# Fitting a nanobody to a toxin's helices and strand

How can one binder cover exposed hydrophobic side chains while also satisfying the charges and backbone groups around them? That is the problem posed by this site on a cyanobacterial protein, the cytotoxic translational repressor of a toxin-antitoxin stability system. All structures and binding outcomes here are computed, and none has been measured.

Target: MKLEVRYARSFLQDLQNLESAAYEQIYKFVFHEFMQFNQIQDLPELHRISADAIFYRFSVDQYLIGIEVTGHIVKFLRVLPKPDI

Starting nanobody: EVQVVESGGGLVQPGGSLRLSCAASGFTPDEFILIMAWYRQAPGNQHERVAIIILDIVIRYRDSVKGRFTISRDNAKNTGYLQMNSLKSEDTAVYYCATLVRRSGSAGDTKDYWGQGTQVTVSS

Numbering is sequential along each chain, with no antibody scheme. Initially, the binder's CDR1 and CDR2 loops cover target Tyr27 and Phe31, while CDR3 reaches the target's N-terminal strand. Each binder mutant is compared with the baseline, the best design so far.

## The strand and the helix rim

Gly108 to Ala is predicted to be harmless. In CDR3, glycine only grazes target Leu3, Glu4 and Met35, whereas alanine rests against target Lys2. Binder Val58 meanwhile loses contact with target Gln16, and the baseline stays.

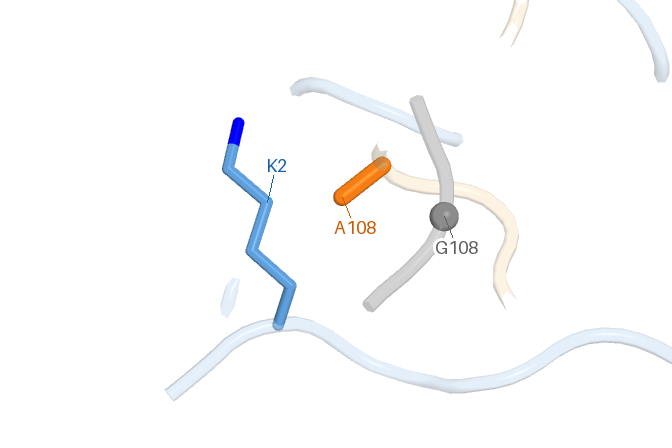
Gly108 to Ala near target Lys2, with the old binder overlaid on the new pose, the old residue gray, the new orange and the target blue. The close-ups each come from a single predicted structure, whose polar contacts are dashed; some don't hold up in repeat predictions, and the text doesn't count them.

Arg60 to Phe is predicted to bind far worse. This framework arginine hydrogen-bonds to the backbone of target Gln16 and Leu18 and lies against target Tyr23. Phenylalanine cannot donate those bonds, a plausible cause, although the mutant has no reliable pose to inspect.

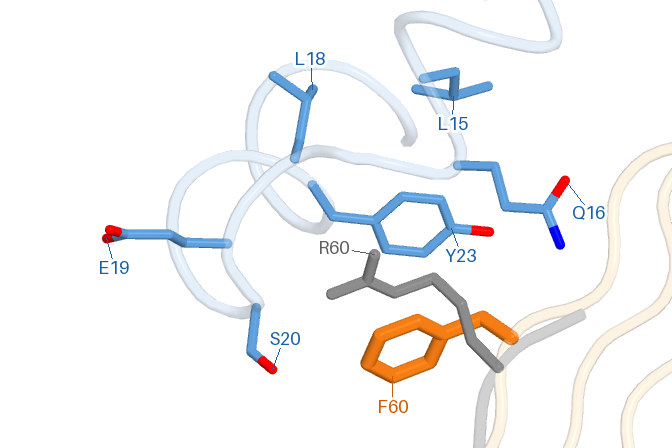
Arg60 to Phe near target Gln16, Leu18 and Tyr23.

Ser106 to Arg is expected to make little difference. Either CDR3 side chain merely brushes target Glu4, so a nearby opposite charge does not guarantee a salt bridge. Serine stays.

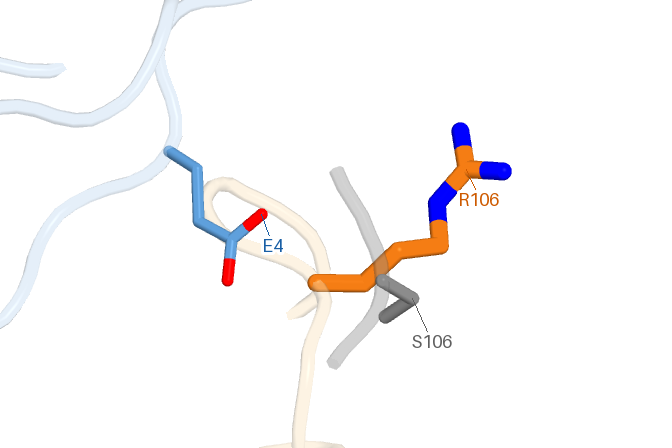
Ser106 to Arg beside target Glu4.

Ile52 to Leu with Gly108 to Arg is expected to hurt. In the baseline, CDR2's Ile52 sits against target Tyr27. Altered branching there or crowding at position 108 could be responsible, but the mutant cannot be placed with confidence.

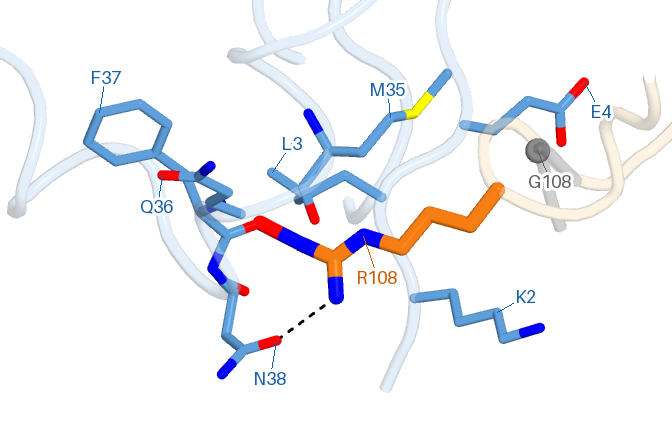
Gly108 to Arg near target Lys2, Leu3, Glu4 and Met35.

Together, Asp30 to Gly, Arg102 to Gln, Ser104 to Asn and Gly108 to Ala are predicted to boost binding. Gln102 gives up arginine's hydrogen bond to the backbone of target Val5 but removes a positive charge near target Arg6, and binder Gly105 now pairs its backbone with that valine. Ala108 meets target Lys2, Asn104 comes within grazing distance of the strand, and position 30 still lacks a steady contact. Reduced repulsion and backbone pairing may explain the gain, though no mutation earns sole credit. All four enter the baseline.

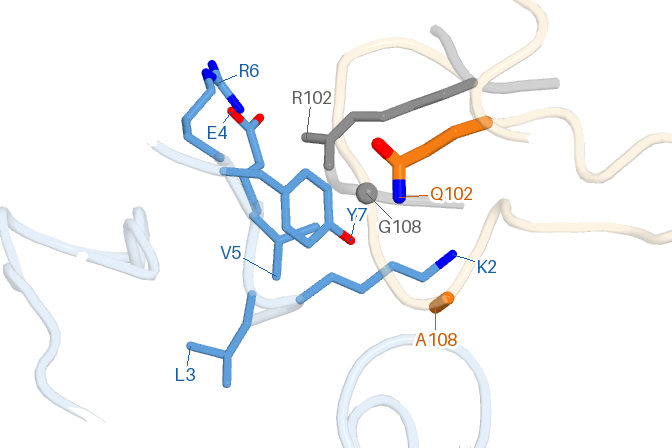
Arg102 to Gln and Gly108 to Ala along target Lys2 through Tyr7.

Ser106 to Arg with Asp112 to Glu is predicted to be helpful, and both are kept. Before and after, position 106 only skims the target strand and position 112 skims target His32, so the contacts offer no explanation. Arg106 alone is neutral in the starting design, which suggests a role for Glu112 or the altered loop.

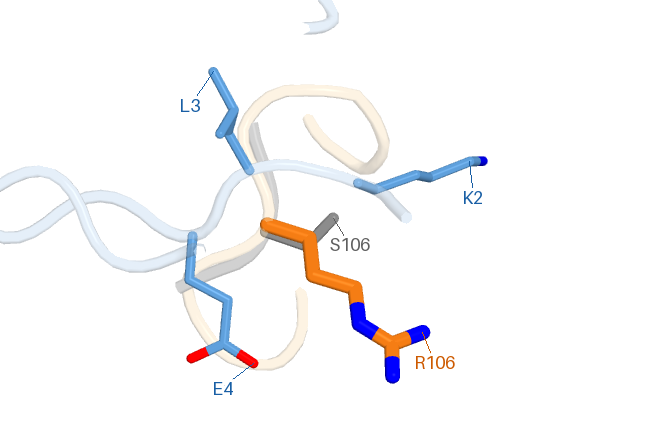
Ser106 to Arg near target Lys2, Leu3 and Glu4.

## Around the aromatic patch

Thr110 to Val is predicted to diminish binding. These similarly shaped CDR3 residues both lie against target Met35, leaving the result unexplained by contacts. Threonine's hydroxyl may support the loop or suit a partly exposed position.

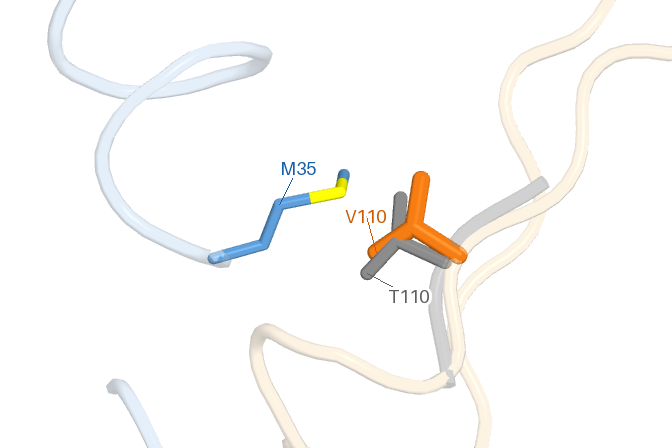
Thr110 to Val beside target Met35.

Leu34 to Ile with Arg60 to His is predicted to bind worse. In CDR1, Ile34 keeps target Phe31 but leaves target Tyr7, while binder Leu55 and Leu100 gain contacts with Tyr7 and Phe31, respectively. His60 still touches target Tyr23, which binder Val58 releases, but lacks arginine's hydrogen bonds to the target backbone. Those bonds may matter, although this pair alone cannot assign blame.

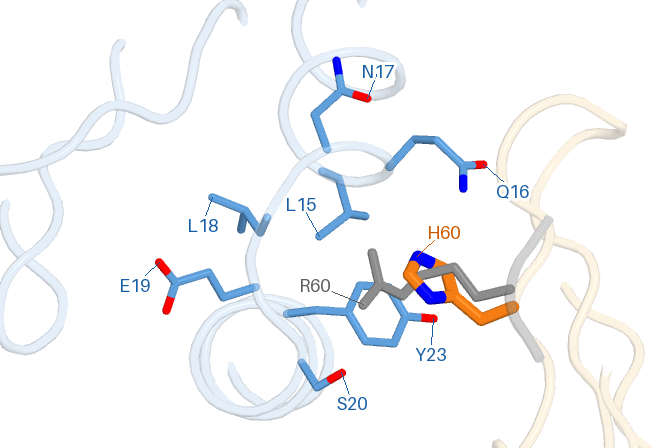
Arg60 to His near target Gln16, Leu18 and Tyr23.

Leu100 to Pro is expected to hurt. Leucine's faint contacts with target Phe31 and His32 disappear, the pose shifts, and binder Ala108 leaves target Lys2. Proline restricts the backbone and may distort CDR3 well beyond its own position.

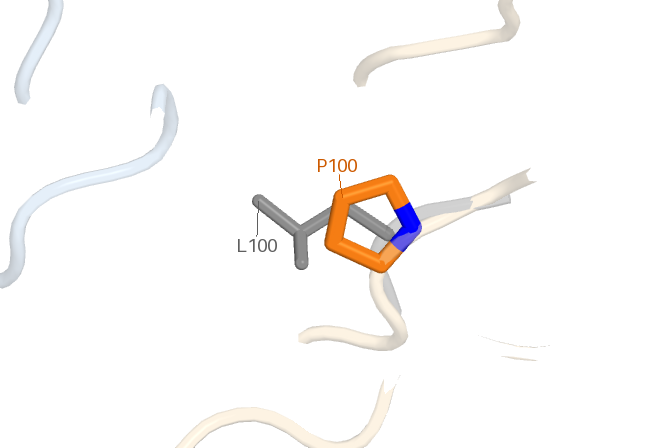
Leu100 to Pro, with the old binder overlaid on the new pose and no target residue close enough to draw.

Ile35 to Gly is predicted to be harmful. This CDR1 isoleucine spans target Tyr27 and Phe31, and glycine holds neither. Binder Leu55 and Gln102 gain contacts with target Tyr7, apparently too little to repay the lost hydrophobic cover.

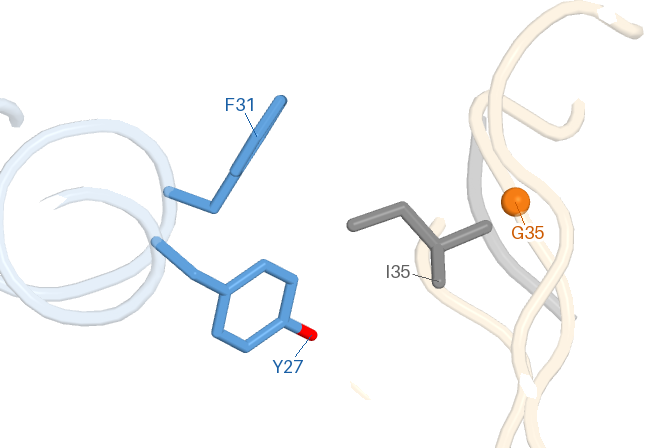
Ile35 to Gly beside target Tyr27 and Phe31.

Leu34 to Trp with Val58 to Ala is predicted to diminish binding sharply. In the baseline, Leu34 contacts target Tyr7 and Phe31, and CDR2's Val58 nestles among target Leu12, Leu15 and Tyr23. Tryptophan may overfill one space while alanine underfills the other, but no dependable pose emerges to check this.

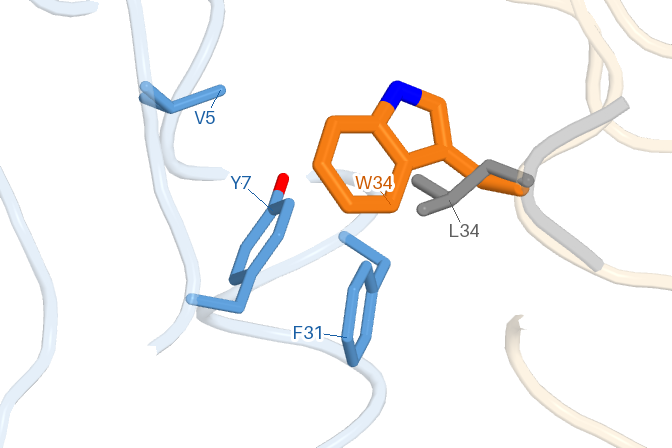
Leu34 to Trp, overlaid on the earlier pose near target Val5, Tyr7 and Phe31.

Leu34 to Ile alone is predicted to bind better and joins the baseline. Ile34 retains target Phe31 and releases target Tyr7, which now touches binder Leu55 and hydrogen-bonds to binder Gln102. Different branching may let these neighbors settle. Since the earlier pairing with His60 uses the same baseline, its loss points to the histidine.

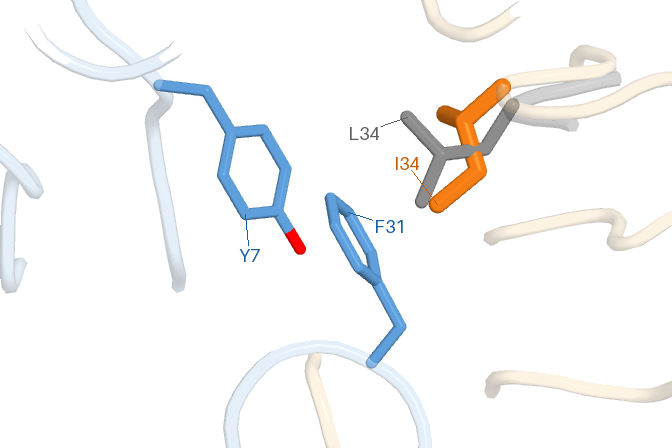
Leu34 to Ile beside target Tyr7 and Phe31.

Leu100 to Trp with Thr110 to Trp is expected to hurt greatly. Position 100 keeps target Phe31 and adds target His32, position 110 keeps target Met35, and binder Arg60 gains a bond to the backbone of target Leu15. However, binder Ile34 loses target Phe31, and binder Leu55 and Gln102 lose target Tyr7. The bulky rings seem to gain contact at their neighbors' expense.

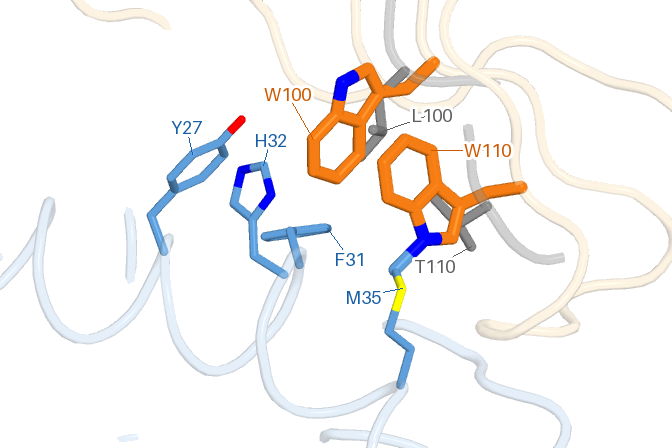
Leu100 to Trp and Thr110 to Trp near target Tyr27, Phe31, His32 and Met35.

## Across the three loops

Combining Val58 to Trp, Ile59 to Gln, Gln102 to Asn and Gly105 to Tyr is predicted to be very harmful. In the baseline, Val58 fits against a target helix, while the other three hydrogen-bond to target Gln16, Tyr7 and Val5, respectively. Crowding or asparagine's shorter reach could disrupt this arrangement, but the mutant's pose is too uncertain to tell.

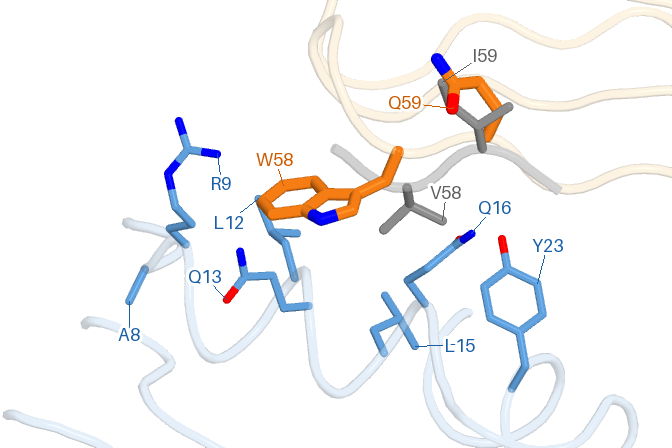
Val58 to Trp and Ile59 to Gln, overlaid on the earlier pose near target Leu12, Leu15, Gln16 and Tyr23.

Ile35 to Leu is predicted to leave binding about the same. Leucine still covers target Tyr27 and Phe31, although binder Gln102 loses its bond to target Tyr7. Given the glycine result, hydrophobic bulk seems more important here than exact branching. Isoleucine stays.

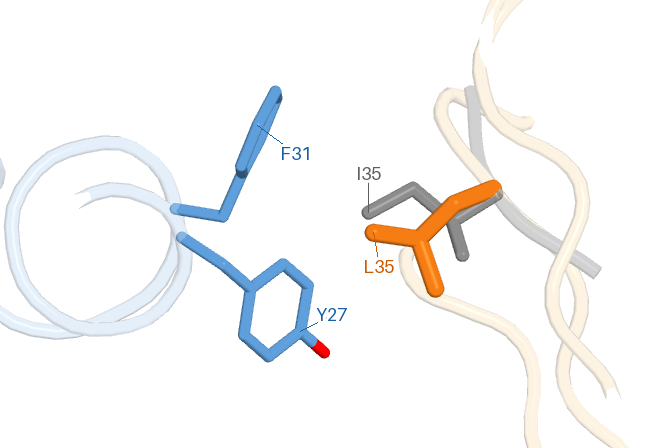
Ile35 to Leu beside target Tyr27 and Phe31.

Phe32 to Asp is expected to help and is carried forward. Neither CDR1 residue touches the target steadily, but binder Asp109 regains a salt bridge to target Lys2 that is present in the starting design. The benefit appears indirect, and local contacts do not explain it.

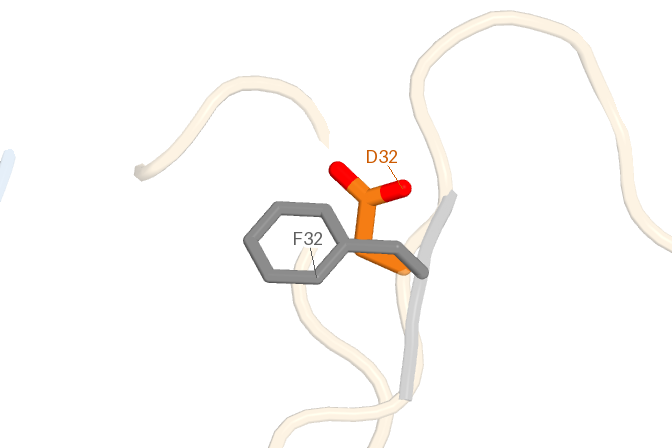
Phe32 to Asp, with no target residue close enough to draw.

A mutant with Ile35 to Gly, Leu55 to Asp, Asn104 to Gly and Gly105 to Tyr is predicted to bind far worse. Gly35 abandons target Tyr27 and Phe31, and Asp55 trades target Tyr7 for a salt bridge with target Arg9. Gly104 and Tyr105 form backbone hydrogen bonds to target Arg6 and Glu4, but the backbone pairing of binder positions 105 and 107 with target Val5 and Leu3 disappears, as does the bond from binder Gln102 to target Tyr7. The new contacts apparently cannot replace the lost packing and pairing, though no single cause is isolated.

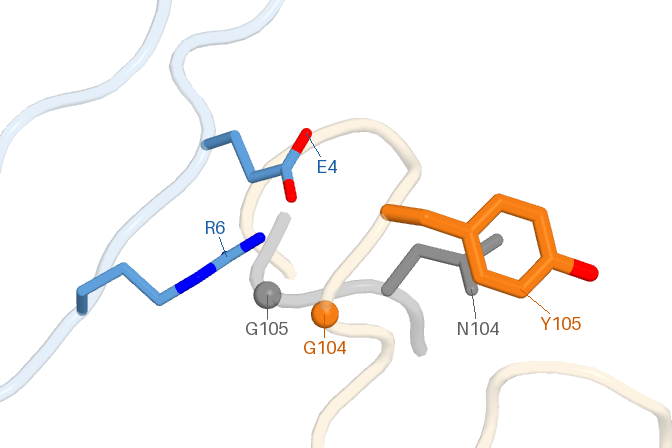
Gly105 to Tyr and Asn104 to Gly near target Glu4 and Arg6, with the old binder overlaid on the new pose.

## The whole interface

The best design is the baseline that includes Phe32 to Asp, and it is predicted to bind far better than the start, with a confidently modelled interface. It also carries Gly30, Ile34, Gln102, Asn104, Arg106, Ala108 and Glu112.

Final nanobody: EVQVVESGGGLVQPGGSLRLSCAASGFTPGEDIIIMAWYRQAPGNQHERVAIIILDIVIRYRDSVKGRFTISRDNAKNTGYLQMNSLKSEDTAVYYCATLVQRNGRAADTKEYWGQGTQVTVSS

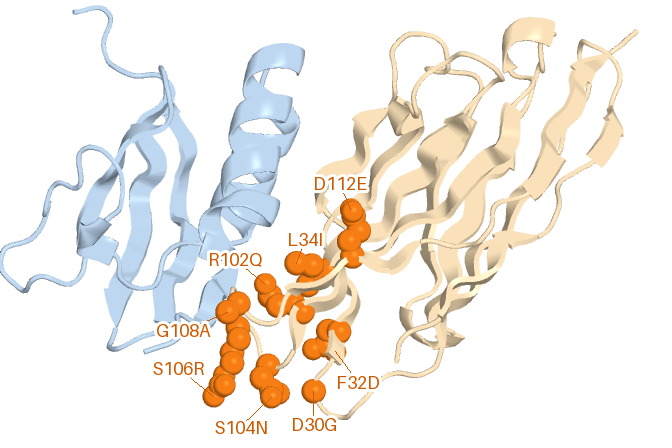
The final complex, with the target pale blue, the binder pale orange and side chains that differ from the start as orange spheres.

The predictions favor medium-sized aliphatic side chains at the center. Binder Ile34, Ile35, Ile52, Ile54 and Leu100 cover the patch formed by target Tyr27 and Phe31, while binder Leu55, Ile57 and Val58 surround target Leu12. Isoleucine is preferred at position 34, whereas position 35 also accepts leucine.

At the rim, they favor binder Arg60 for hydrogen bonds to the target backbone, and threonine over valine at position 110. The model also has salt bridges from binder Arg49 and Asp109 to target Glu24 and Lys2, neither tested by mutation. In the favored CDR3, neutral Gln102 bonds to target Tyr7, and small Gly105 and Ala107 pair with the target strand.

The changes to avoid, on these predictions, are stripping the side chain from position 35, putting proline at 100, replacing Arg60 with an aromatic residue, and combining mutations that push large rings into already occupied space.